# Swaps in a nanobody against replication factor A protein 3

Target, replication factor A protein 3 from Agaricomycetes (possibly a single domain): MSDNLSTRVNSHRLPNFIGRVVRLVGKTLKIEGKIATLEASDQGQVKVVLPEGQSLKGTFNEILGRVIDDTTIELMVGIDLGSNLDMQLVDDMVELTFKRRFKNMFS

Starting nanobody, numbered sequentially along the chain: QVQLVESGGGLVQAGGSLRLSCAASGSISSAYTTGWYRQAPGKQRELVAAIFSDGYIVYADSVKGRFTLSRDNAKNTVYLQMNSLKPEDTAVYYCNVIREKSYWGQGTQVTVSS

Predicted complex (target, then binder):
């Protein structure tokens, strides 16, 4: 089984992944033109650049995309996570994945 | 709507094993996560283990190496194999599925006697 899974992040970890493809869960706060502003699981704001003809359909979405700067992701795929998501649970899971990822790098 | 039914809890002596099951009434293969939380008397509910939609699994440090999470997408069921059980594993274990919202089971009691 390949271990090519995209890293799950929250907003404060984005600067560490510039140029890489990540997964981030966020609540869409507004969409203005090609830019969606989302609140991530750790409550930080993230801008998502939407390709032509794409939009985010859910209130909560998982964003698969390339990190282009400290606070901005260029969307590749959006996954609708509905309207009633417990973001603290999401953030706990994201942070735990980094604990395991960090441990595997040193062990 | 997804309903979650836990089973497999019970009383076991320290060092023993239990296998918890959580059967879902709907698909869990596309869920953001499926997993288990637990809550001991007087403590906050804590994450035990979860599996993401792409198959990545995370464990709490306190159970790593002793517990194994697995998923059977055909049966819409997630399992928690708990080996080398300790009294501090005593808790109500809750199944949790995150899809379009958070779904919770009613919990199954695990009691580990010394």
């Amino acid at each position: 089984m390949s271990d090519n899974l995209s890293t799950r992040v929250n907003s404060h970890r984005l600067p560490n992944f510039i140029g890489r493809v990540v997964r981030l869960v966020g609540k869409t706060l507004k969409i203005e033109g090609k830019i969606a502003t989302l609140e991530a699981s750790d409550q930080g704001q993230v801008k998502v650049v939407l390709p032509e003809g794409q939009s985010l359909k859910g209130t909560f979405n998982e964003i698969l995309g390339r990190v282009i700067d400290d606070t901005t992701i260029e969307l590749m795929v959006g996954i609708d996570l509905g309207s009633n998501l417990d973001m603290q649970l999401v953030d706990d899971m994201v942070e735990l994945t980094f604990k395991r990822r960090f441990k595997n790098m040193f062990s | 709507q997804v309903q979650l039914v836990e089973s497999g809890g019970g009383l076991v002596q320290a060092g023993g094993s239990l296998r918890l099951s959580c059967a879902a009434s709907g698909s869990i293969s596309s869920a953001y996560t499926t997993g288990w939380y637990r809550q001991a008397p007087g403590k906050q509910r804590e994450l035990v283990a979860a599996i993401f939609s792409d198959g990545y699994i995370v464990y709490a440090d306190s159970v790593k190496g002793r517990f194994t999470l697995s998923r059977d997408n055909a049966k819409n069921t997630v399992y928690l194999q708990m080996n080398s059980l300790k009294p501090e594993d005593t808790a109500v274990y809750y199944c949790n599925v995150i899809r379009e919202k958070s779904y919770w089971g009613q919990g199954t009691q695990v009691t580990v006697s010394s």

All structures and effects described here come from a structural model and remain unverified predictions.

## D54N

Problem: Hypothetically, would D54N make this binder worse at binding the target or better?

Solution: Worse, by prediction. D54 in CDR2 forms a salt bridge with target R8. With asparagine, similar in size but neutral, the model cannot place the binder reliably, which suggests that the charge matters. The starting design remains the parent, the best design so far.

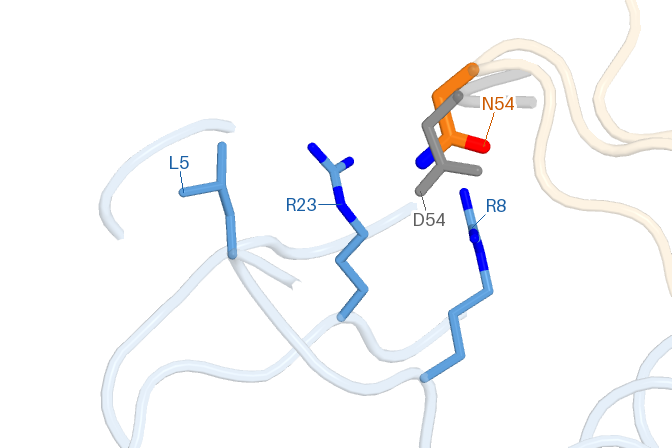
D54N near target L5, R8 and R23, with the old side chain gray, the new one orange and target residues blue. Dashes in these pictures mark polar contacts in a single prediction; the text goes by what most predictions agree on, which may be fewer bonds.

## R99A/K101G/S102R

Problem: What's R99A/K101G/S102R in CDR3 likely to do to binding?

Solution: Likely enhance it. K101 rests against target N84, whereas G101 makes a backbone-to-backbone hydrogen bond with it. A99 and R102, like the residues they replace, only graze the target. Binder E100 gains contact with target G82 and binder D61 pairs with target R100, while binder Y32 leaves target L81. CDR3 may fit the target's loop better, though no single swap can be credited. This candidate becomes the parent.

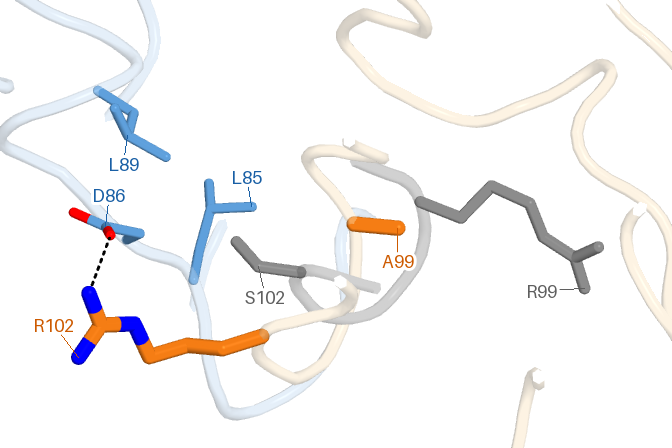
R99A and S102R near target L85, D86 and L89.

## T33A

Problem: What is the predicted net effect on binding when the parent takes T33A?

Solution: A net gain. Both threonine and alanine at this CDR1 position lie against target M93. Elsewhere, binder Y37 gains a hydrogen bond to target D92, binder L47 meets D92 too, and binder I98 reaches target V90. The smaller side chain may let the target's helix settle closer. T33A is carried forward.

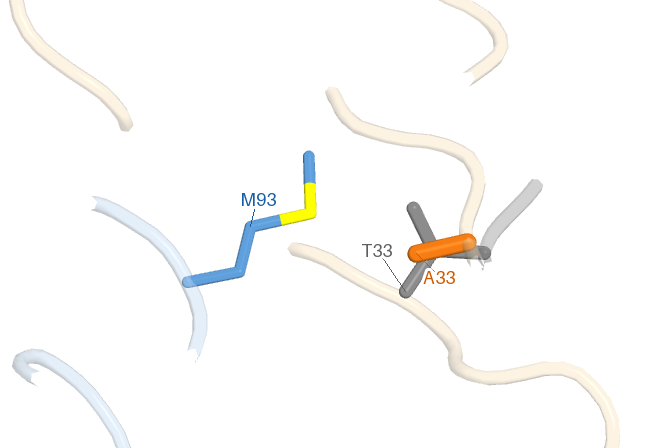
T33A beside target M93.

## G35I/D54P

Problem: How is the G35I/D54P candidate expected to bind compared with the parent?

Solution: Far more weakly, with no dependable modelled pose. G35 in CDR1 just brushes target M93, so isoleucine may crowd the helix. Proline cannot keep D54's salt bridge to target R8, and it constrains the CDR2 backbone. Either could be responsible, and neither is kept.

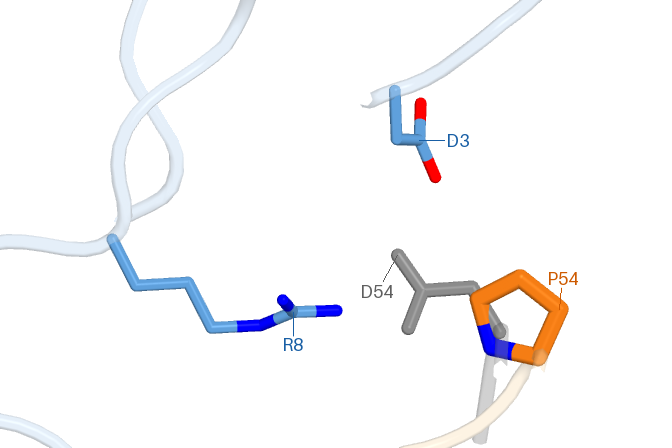
D54P laid onto the parent's pose, near target D3 and R8.

## Y32F

Problem: Could you advise me whether Y32F is predicted to weaken or strengthen the binder's grip?

Solution: It is predicted to weaken it. Y32 in CDR1 sits against target V25, E62 and V90. Phenylalanine keeps all three and adds target R8, so lost packing does not explain the result. The tyrosine hydroxyl may suit the charged edge of this patch. The parent stands.

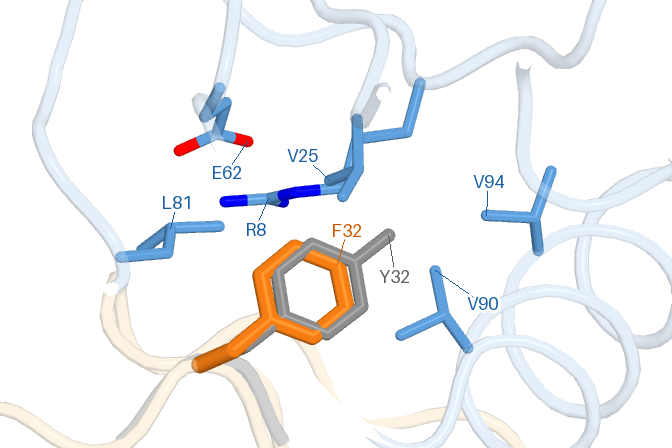
Y32F among target R8, V25, E62, L81, V90 and V94.

## Y32L/Y56N

Problem: If we swap in Y32L/Y56N, does the modelled binder hold on any differently?

Solution: Yes, its predicted hold loosens. L32 keeps target V25 and V90 but no longer reaches E62. In CDR2, Y56 skims target R8 and T97, while N56 skims only R8, and binder F52 also loses T97. Removing two rings plausibly thins the interface, though their shares cannot be separated. Both swaps are dropped.

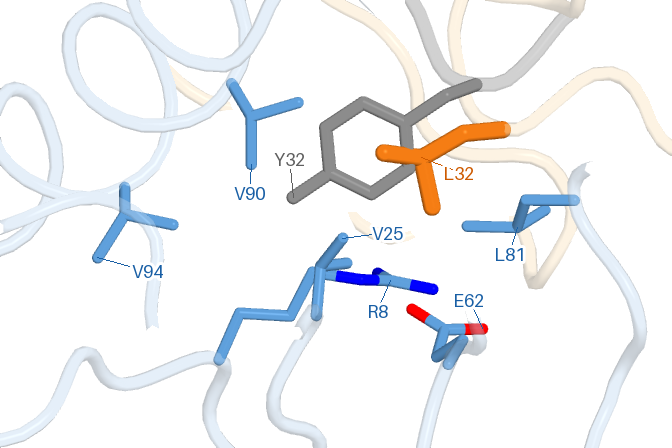
Y32L with target R8, V25, E62, L81, V90 and V94.

## F52W/E100L

Problem: Hypothetically, would F52W/E100L make binding worse or better?

Solution: Much worse, the model predicts. The larger W52 in CDR2 keeps target R8 and M93 but trades T97 for V90 and V94. In CDR3, leucine gives up E100's contact with target G82 and hydrogen bond to S83, and merely brushes N84.

The binder shifts. Its I98 gains a backbone hydrogen bond with target D86, but its Y32, I98 and W104 lose target V90, M93 and L89, respectively. Extra bulk, the lost polar anchor or both may unseat it. The parent is unchanged.

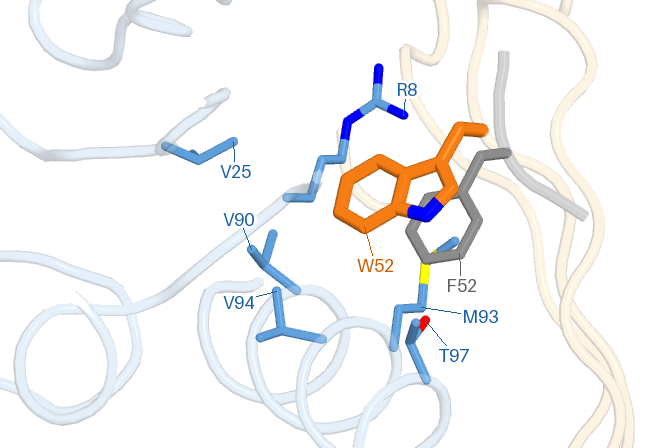
F52W among target R8, V25, V90, M93, V94 and T97.

## T34S/S53R

Problem: What's T34S/S53R likely to do to binding?

Solution: Likely improve it. Position 34 in CDR1 grazes target M93 with either residue. S53 in CDR2 has no consistent contact, whereas the longer arginine just reaches target I79 and L81. Such light contacts do not clearly explain the gain or show which swap supplies it. This candidate is the new parent.

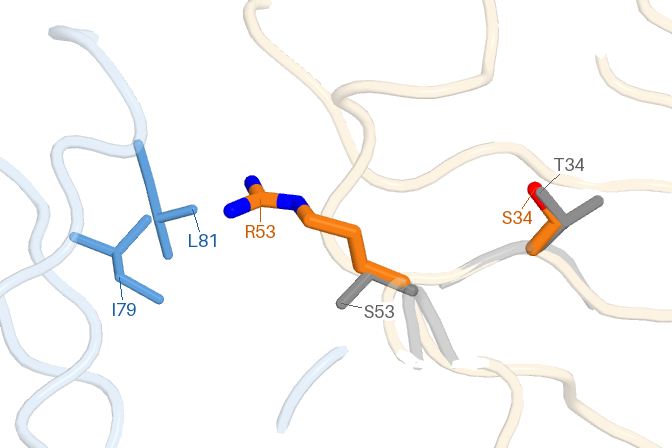
S53R and T34S, with target I79 and L81.

## Y32W/D54R

Problem: What net effect on binding is expected from Y32W/D54R?

Solution: A large net loss, and the model finds no convincing pose. Tryptophan may be too big for Y32's place among target V25, E62, L81 and V90. Arginine replaces D54's salt bridge with a positive charge that would probably repel target R8. Either could account for the loss, and the parent stays.

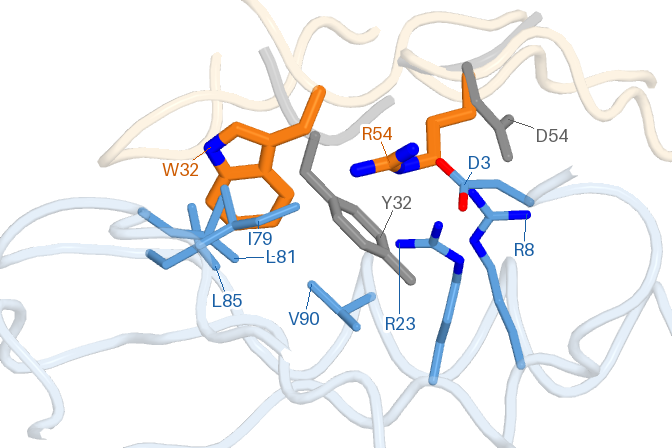
Y32W and D54R laid onto the parent's pose, near target R8, R23, I79, L81 and V90.

## F52G

Problem: How would you describe the F52G candidate's predicted binding beside the parent's?

Solution: It is predicted to bind more weakly. F52 lies across target R8, M93 and T97, while glycine hardly reaches the first two, and binder I98 loses target V90 and M93. Binder Y32 gains a hydrogen bond to R8, binder A33 and D54 meet target M93 and R23, and binder K64 moves away from the like-charged target R100. These changes apparently cannot make up for the missing ring. F52 is retained.

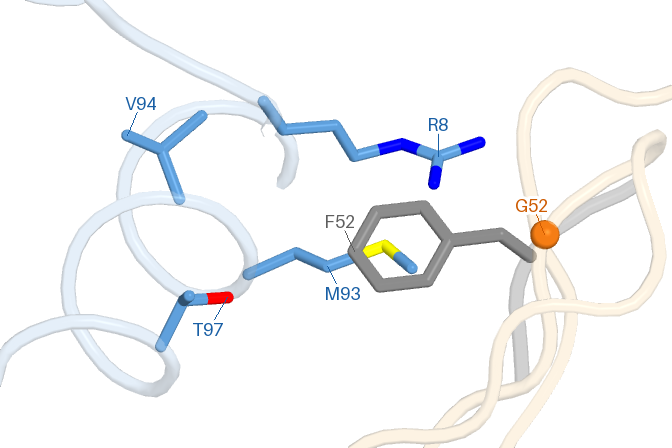
F52G facing target R8, M93, V94 and T97.

## R102K

Problem: Could you tell me whether R102K weakens or strengthens the modelled grip?

Solution: Neither; the predicted grip is essentially unchanged. In this parent, R102 in CDR3 forms a salt bridge with target D86. Lysine still touches D86 without that bridge, so a nearby positive charge may be enough. The parent keeps arginine.

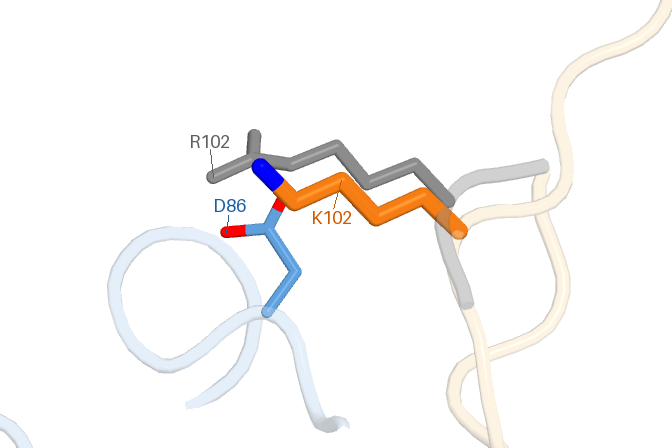
R102K beside target D86.

## R53Y/Y56F/V58F

Problem: If we swap R53Y/Y56F/V58F into CDR2, is the binder expected to hold on differently?

Solution: Yes, its predicted hold is far weaker. Y53 turns arginine's faint contacts into packing with target E62 and I79 and hydrogen bonds to R23 and E62. F56 leaves target R8 and T97 for N4, and F58 covers target L96 and T97 as valine does. Binder Y32 adds hydrogen bonds to target R8 and E62, and binder A33 meets M93. These mostly added contacts do not explain the loss. None of the swaps is kept.

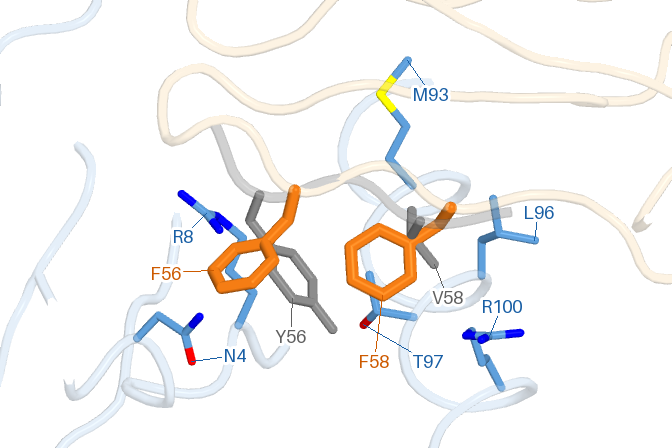
V58F and Y56F near target N4, R8, L96 and T97.

## Y32F again

Problem: Hypothetically, would Y32F make binding worse or better now that the parent carries T34S/S53R?

Solution: Worse again, by prediction. F32 keeps target V25, E62 and V90 but exchanges L81 for R8, while binder D61 gains a salt bridge to target K103. The same result in two parents strengthens the inference that the hydroxyl helps. Y32 stays.

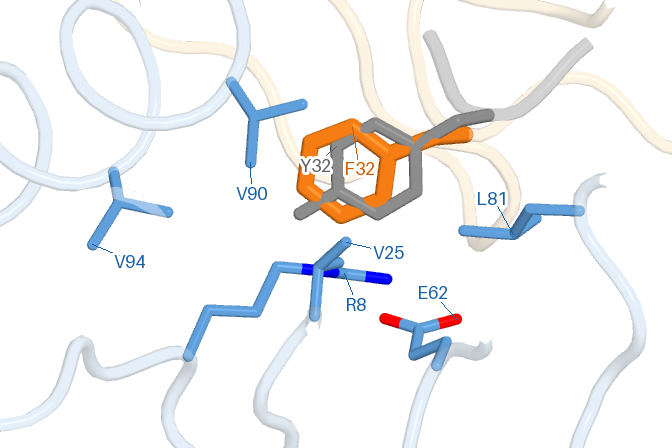
Y32F surrounded by target R8, V25, E62, L81, V90 and V94.

## V58T

Problem: What's V58T likely to do to binding?

Solution: Likely nothing. Threonine has nearly valine's shape and rests on the same target residues, L96 and T97. This CDR2 position seems to tolerate a hydroxyl. The parent keeps valine.

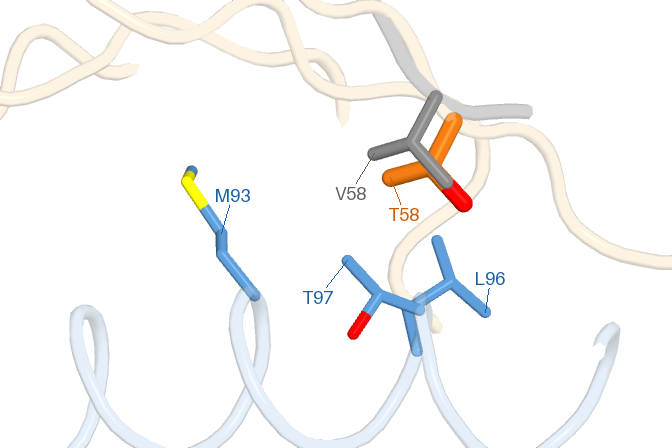
V58T near target M93, L96 and T97.

## G35D

Problem: What is the computed net effect on binding of G35D?

Solution: A large net loss. Where glycine only brushes target M93, aspartate presses against it. Binder D61 gains a salt bridge to target K103, but putting bulk and charge beside a nonpolar methionine probably costs far more. Crowding would also fit the G35I/D54P result. G35 remains.

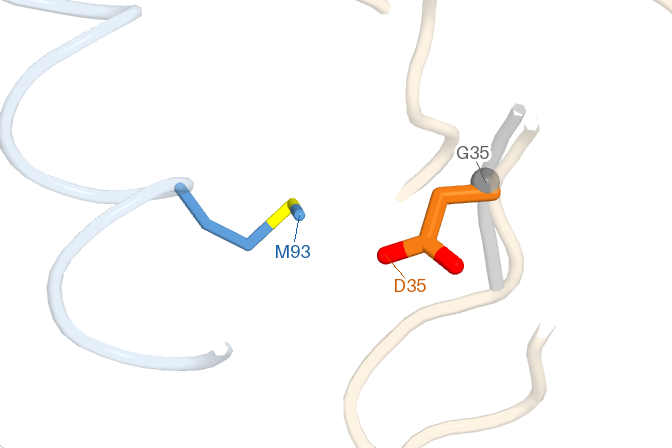
G35D against target M93.

## Y59R/I98Y

Problem: How is the Y59R/I98Y candidate predicted to bind relative to the parent?

Solution: Much more weakly, with no trustworthy placement on the target. Y59 in CDR2 only skims target L96, but I98 in CDR3 nestles among target L85, L89, V90 and M93. A larger, more polar tyrosine may not fit that hydrophobic cluster, although Y59R could also contribute. Both are discarded.

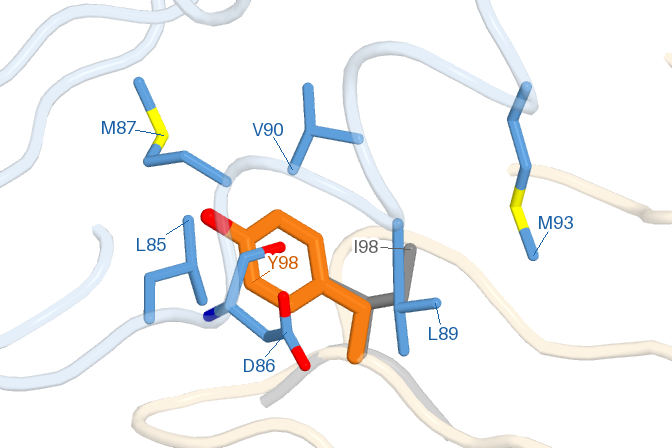
I98Y laid onto the parent's pose, among target L85, L89, V90 and M93.

## What this target wants from a binder

The best design carries T33A/T34S/S53R/R99A/K101G/S102R. It has a confidently modelled interface and is predicted to bind far better than the start.

Final sequence: QVQLVESGGGLVQAGGSLRLSCAASGSISSAYASGWYRQAPGKQRELVAAIFRDGYIVYADSVKGRFTLSRDNAKNTVYLQMNSLKPEDTAVYYCNVIAEGRYWGQGTQVTVSS

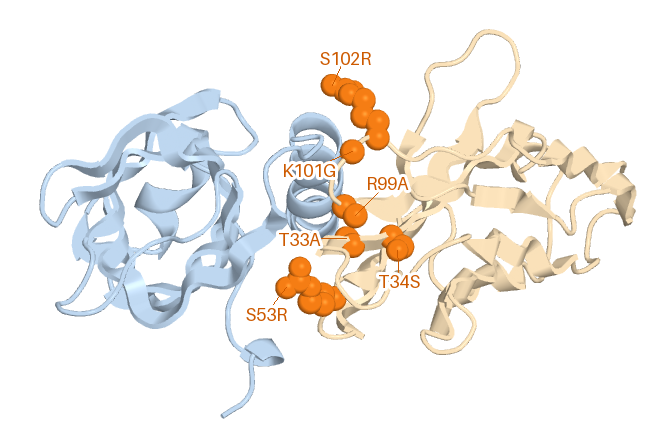
The whole final complex, with the target pale blue, the binder pale orange and the side chains that differ from the start as orange spheres.

The predictions favor a close, largely hydrophobic fit to the target's helix from L89 to T97. Binder F52 and I98 lie against it, supported by A50, V58 and the framework residues Y37, L47 and W104, with Y37 hydrogen bonding to target D92. Near target M93, they favor small binder residues, alanine at 33 and glycine at 35. Valine and threonine serve about equally at 58.

Around that core, the model prefers tyrosine at binder position 32 against target V25, E62, L81 and V90, and a negative charge at 54 facing target R8. Along the target's loop, the best design has E100 hydrogen bonded to target S83, G101 backbone-paired with N84, and arginine at 102 beside D86, where lysine does about as well.

The predictions argue against neutralizing binder D54, removing Y32's hydroxyl or F52's ring, and putting aspartate at 35. Larger rings at 32, 52, 58 and 98 also appear in much poorer candidates, though always alongside other swaps. Added contacts alone do not ensure better predicted binding.